Mutations in a nanobody directed at a winged helix-turn-helix regulator

An aspartate at the point where an acidic loop turns into a helix is the most distinctive residue of this site on the target, a winged helix-turn-helix transcriptional regulator from Bacillota. The binder is a 124-residue nanobody. Nothing here is measured in a laboratory: every structure and every effect is computed.

Target sequence: MSGDEAGVNNGDDIRDDSDTDIEANSKKILNAISAEPKATQKRLAEATGLSTRTISREIKNLRDSGIICRIGSDRSGFWKINNCKG

Starting nanobody: QVQLQESGGGLVQPGGSLRLSCAASGRTSPYYRMGWFRQAPGKGREFVASISPSRGNTDYTDSVKGRFTISRDNAKNTMYLQMNNLKPEDTATYYCARGILPFFGDNLEYINHWGQGTQVTVSS

Residues are numbered sequentially along each chain, without an antibody numbering scheme. The starting nanobody, which the model cannot place on the target with confidence, serves as the current lead until a mutant displaces it.

Mutant 1. With Y31→F in CDR1 and F103→W in CDR3, binding is predicted to be looser than in the current lead. One mutation removes a hydroxyl and the other enlarges an aromatic ring. Neither design has a reliable pose, so contacts offer no explanation, and the pair is discarded.

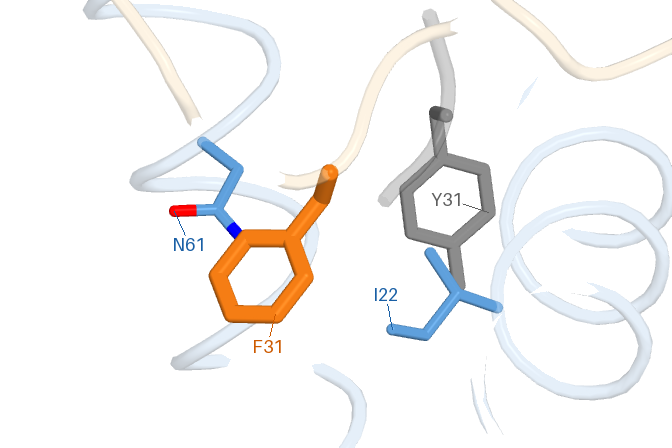
Y31→F near target I22 and N61, with the old binder laid onto the new pose; in all close-ups the old side chain is gray, the new one orange and target residues blue. In every panel, a dashed line is a polar contact in that particular model; a bond that most other predictions lack is treated as absent in the text.

Mutant 2. Following L101→F in CDR3, the binder is expected to bind about as strongly as before. A branched aliphatic side chain becomes aromatic, but the placement on the target stays uncertain. The current lead keeps its leucine.

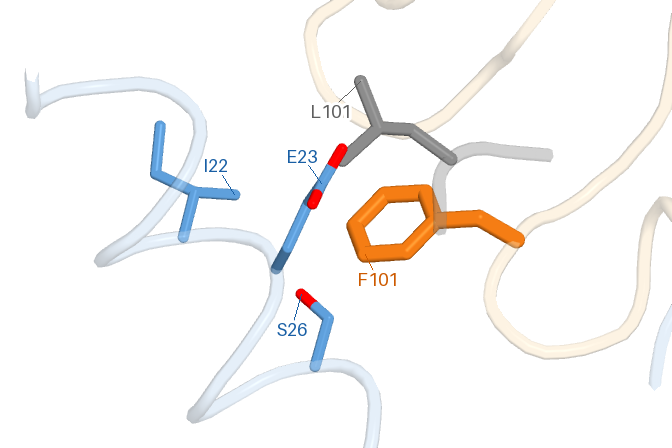
L101→F with target I22, E23 and S26.

Mutant 3. For the binder carrying P102→A in CDR3, the predicted association is favored over that of the current lead. A credible pose now emerges, with A102 resting against target K27. Removing the proline ring may free the loop to fit the helix, while a methyl group suits the aliphatic stem of lysine. This mutant becomes the current lead.

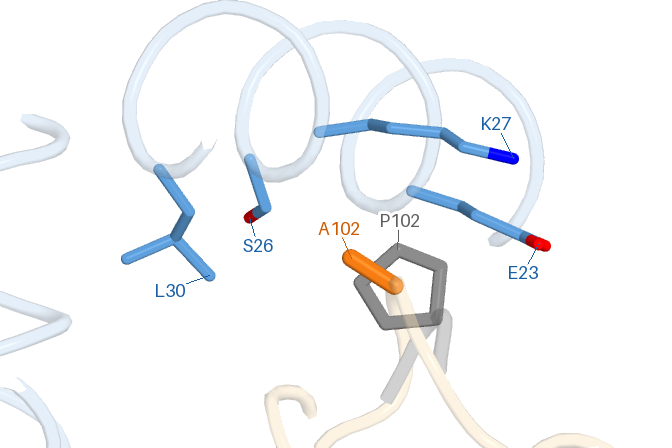
P102→A with target E23, S26, K27 and L30.

Mutant 4. Combining Y31→L with S54→A in CDR2 gives much looser predicted binding. In the current lead, Y31 lies against target I22, E58, N61 and L62 and hydrogen-bonds to E58 and N61, while S54 bonds to target D19 through both side chain and backbone. The mutant lacks both hydroxyls and has no dependable pose. Either mutation could be responsible, and neither is kept.

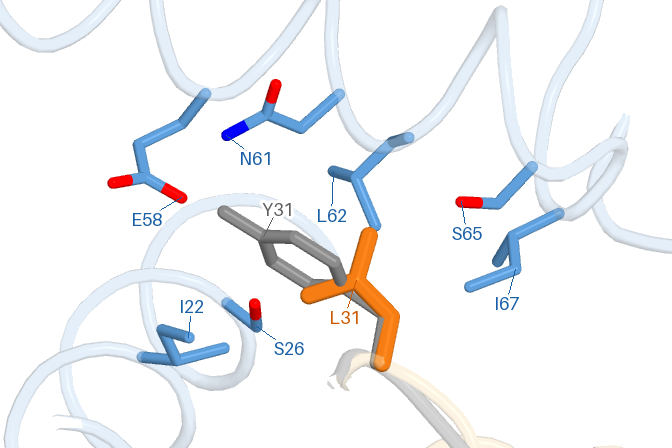
Y31→L with target I22, E58, N61, L62 and neighboring residues.

Mutant 5. Following G56→E in CDR2, the binder is predicted to bind more weakly. G56 only grazes target D19, and with glutamate the pose becomes uncertain. An added negative charge beside an acidic loop may be unfavorable in this CDR2 sequence. Glycine stays.

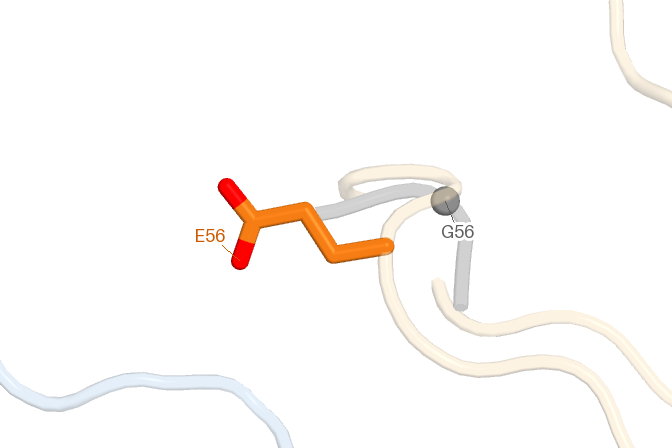
G56→E, with no target residue close enough to be drawn.

Mutant 6. For the binder carrying N57→T in CDR2 and A102→G, the computed association is disfavored relative to the current lead. Beforehand, N57 brushes target T20 and A102 contacts target K27; afterward, no placement is convincing. Glycine removes the methyl group and may loosen CDR3, but the two effects cannot be separated. The pair is dropped.

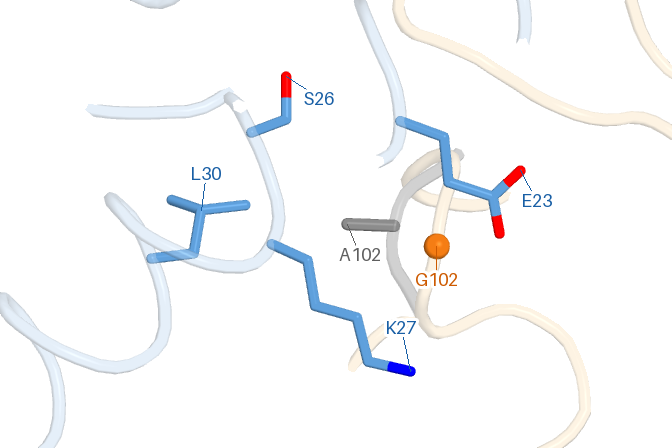
A102→G with target E23, S26, K27 and L30.

Mutant 7. L101→F, now tested alongside A102, is predicted to bind more loosely than the current lead. The leucine sits against target I22 and E23, whereas the phenylalanine mutant cannot be placed reliably. The ring may fit that surface poorly, a cost that mutant 2 perhaps hid because its parent had no settled pose. L101 is retained.

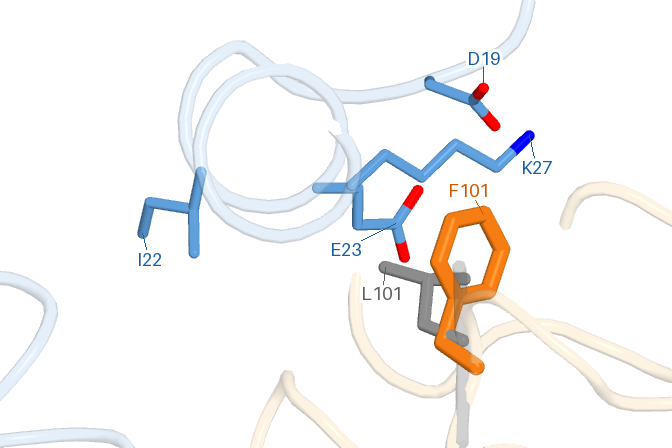
L101→F with target D19, I22, E23 and K27.

Mutant 8. Following L101→K, the binder is expected to bind far more weakly. The leucine's contacts with target I22 and E23 give way to an undefined pose. Lysine could in principle pair with E23, but nonpolar packing on I22 appears to matter more. The mutation is rejected.

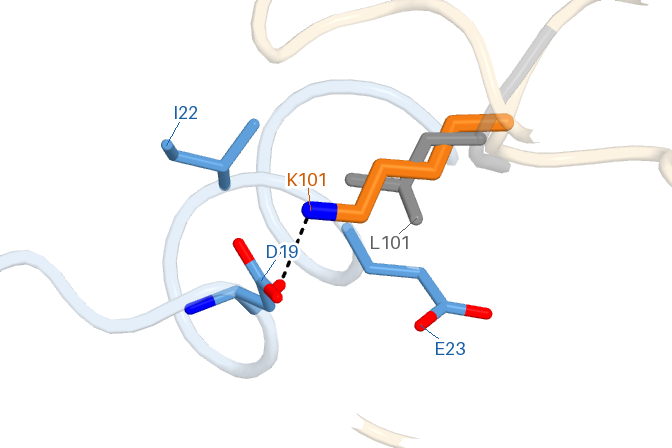
L101→K with target D19, I22 and E23.

Mutant 9. For the binder carrying Y31→S, the predicted association is strongly disfavored, and the current lead stands. No trustworthy pose remains. Serine keeps a hydroxyl but presumably can neither cover target I22 and L62 nor reach E58 and N61. This single mutation suggests that the tyrosine anchors the interface.

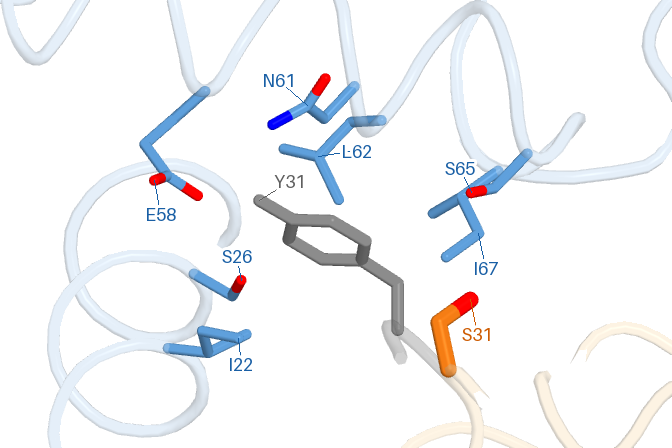
Y31→S laid onto the earlier design's pose, with target I22, E58, N61, L62 and neighboring residues.

Mutant 10. Pairing P53→F in CDR2 with N112→R in CDR3 gives looser predicted binding. R112 keeps the asparagine's hydrogen bond to target N82, packs against that residue and adds a bond to the target G66 backbone. However, F53 loses the proline's contact with target D19, the backbones of binder S54 and R55 no longer bond to D19, and binder R27 releases the target D64 backbone. The CDR2 losses may outweigh the gains, although neither mutation is isolated. Both are discarded.

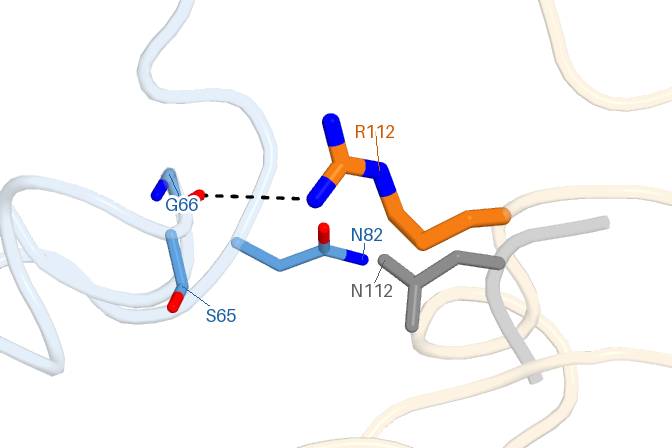
N112→R with target S65, G66 and N82.

Mutant 11. Following S54→K and G56→E together, the binder is predicted to bind more strongly, and it becomes the current lead. K54 gives up the serine's side-chain bond to target D19 but keeps the backbone bond, lies against D19 and bonds to the target D17 backbone. Where glycine made only a glancing contact, E56 packs against target S18 and D19 and forms hydrogen bonds with D19 involving both backbones, despite their like charges. Binder N57 gains a bond to target T20, while binder P53 and R55 stop packing on D19 and binder R27 loses its bond to target D64. Because G56→E alone was unfavorable, the lysine may offset its charge, but S54→K is not tested separately.

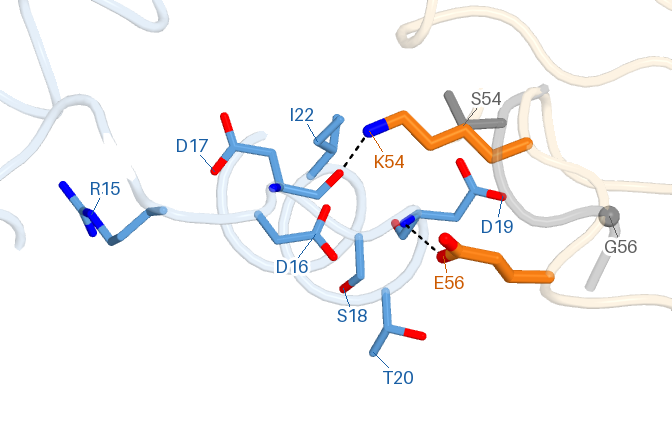
S54→K and G56→E with target residues R15 to T20 and I22.

Mutant 12. For the binder carrying the reversion A102→P, the modelled association is strongly disfavored relative to the current lead. The alanine's contact with target K27 disappears along with any reliable pose. Proline thus seems to obstruct the fit of CDR3 even with the altered CDR2. A102 stays.

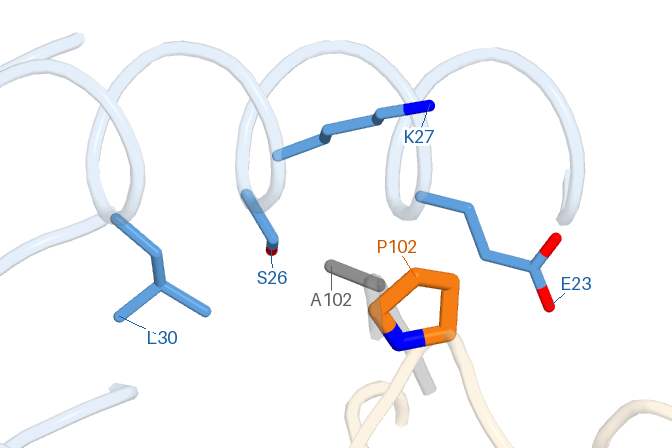
A102→P with target E23, S26, K27 and L30.

Mutant 13. E109→R in CDR3 leaves predicted binding essentially indistinguishable from that of the current lead. The glutamate has no persistent target contact, and the arginine merely skims target N82. This position is probably too peripheral for a charge reversal to matter, and the mutation is not carried forward.

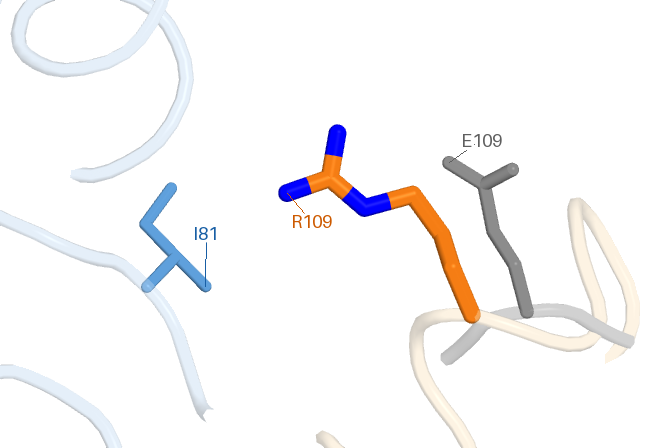
E109→R with target I81.

Mutant 14. Following L101→K in the current lead with its altered CDR2, the binder is again predicted to bind far more weakly. K101 still touches target E23 but leaves I22, and the pose shifts. Binder P53 gains contact with target D19 and E23, and binder K54 with I22. Meanwhile binder Y31 loses its packing on target S26 and its bond to E58, and binder S29 loses its bond to target S65. The leucine, which is kept, apparently helps to seat CDR1 as well.

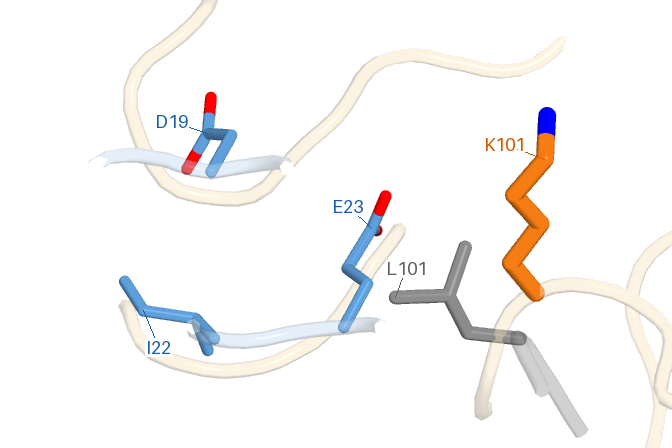
L101→K with target D19, I22 and E23.

Mutant 15. For the binder carrying I100→L in CDR3, the computed association is strongly disfavored. Both isomers pack against target I67, and the only evident loss is the contact of binder Y31 with target S26. Isoleucine's β-branch may help to shape the loop, but the contacts do not explain so large an effect. I100 is retained.

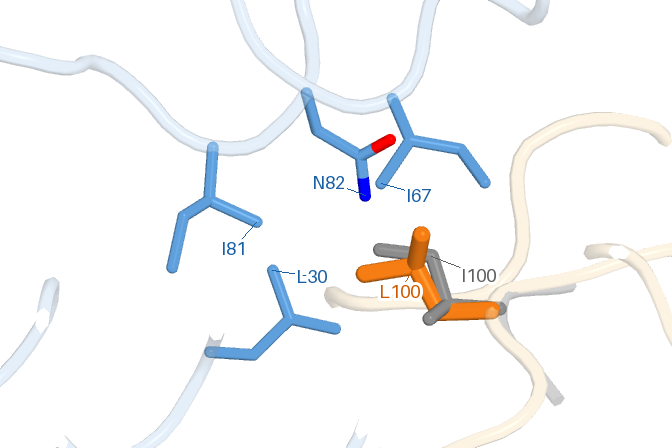
I100→L with target L30, I67, I81 and N82.

Mutant 16. N57→T on its own is predicted to bind much more tightly than the current lead, and is adopted. The asparagine's hydrogen bond to target T20 gives way to a marginal touch, and binder Y31 stops packing on target I67. These losses do not account for the gain; threonine may instead stabilize the conformation of CDR2. Its earlier appearance, in mutant 6, came with A102→G and a different CDR2.

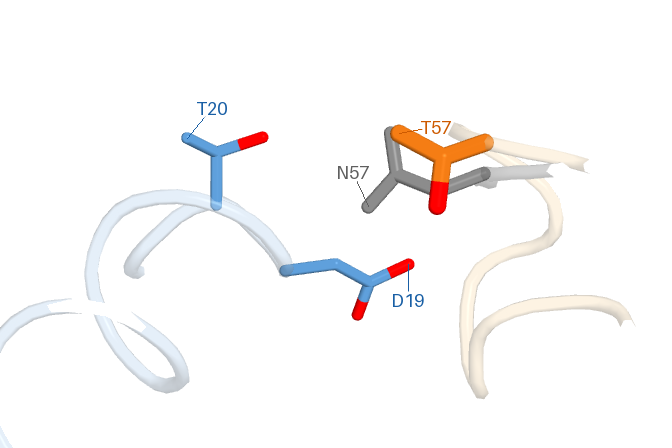
N57→T with target D19 and T20.

Mutant 16 is the best design overall. It carries S54→K, G56→E, N57→T and P102→A, has a confidently modelled interface, and is predicted to bind far better than the starting nanobody.

Final nanobody: QVQLQESGGGLVQPGGSLRLSCAASGRTSPYYRMGWFRQAPGKGREFVASISPKRETTDYTDSVKGRFTISRDNAKNTMYLQMNNLKPEDTATYYCARGILAFFGDNLEYINHWGQGTQVTVSS

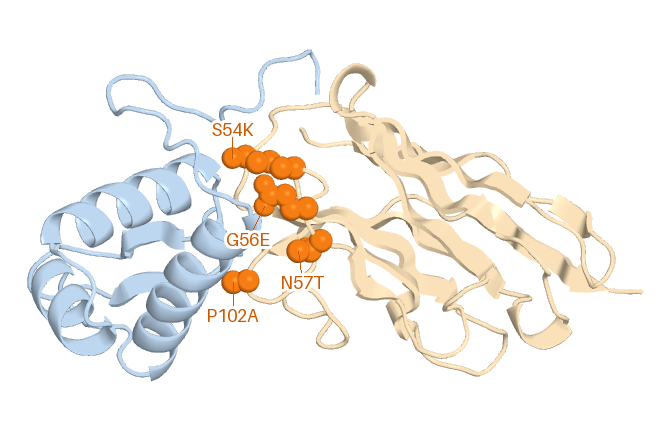
The final complex, with the target pale blue, the binder pale orange and side chains that differ from the start shown as orange spheres.

For this target, the predictions favor tyrosine at binder position 31, where a ring packs among target I22, S26, E58, N61 and L62 and a hydroxyl can bond to E58 and N61. Binder S29 and Y32 add hydrogen bonds to target S65. In CDR3, they favor a precisely shaped nonpolar stretch: isoleucine at 100 on target I67, leucine at 101 on I22 and E23, and a small alanine at 102 on K27. Binder F103 covers target L30 and N31, and binder N112 bonds to target N82, although neither is varied alone.

At the acidic loop, the favored CDR2 gathers S52, K54 and E56 around target D19, with K54 also forming a salt bridge to target D16, and has threonine at 57. The predictions argue against serine at 31, leucine at 100, lysine or phenylalanine at 101, proline at 102, and glutamate at 56 without the accompanying lysine at 54.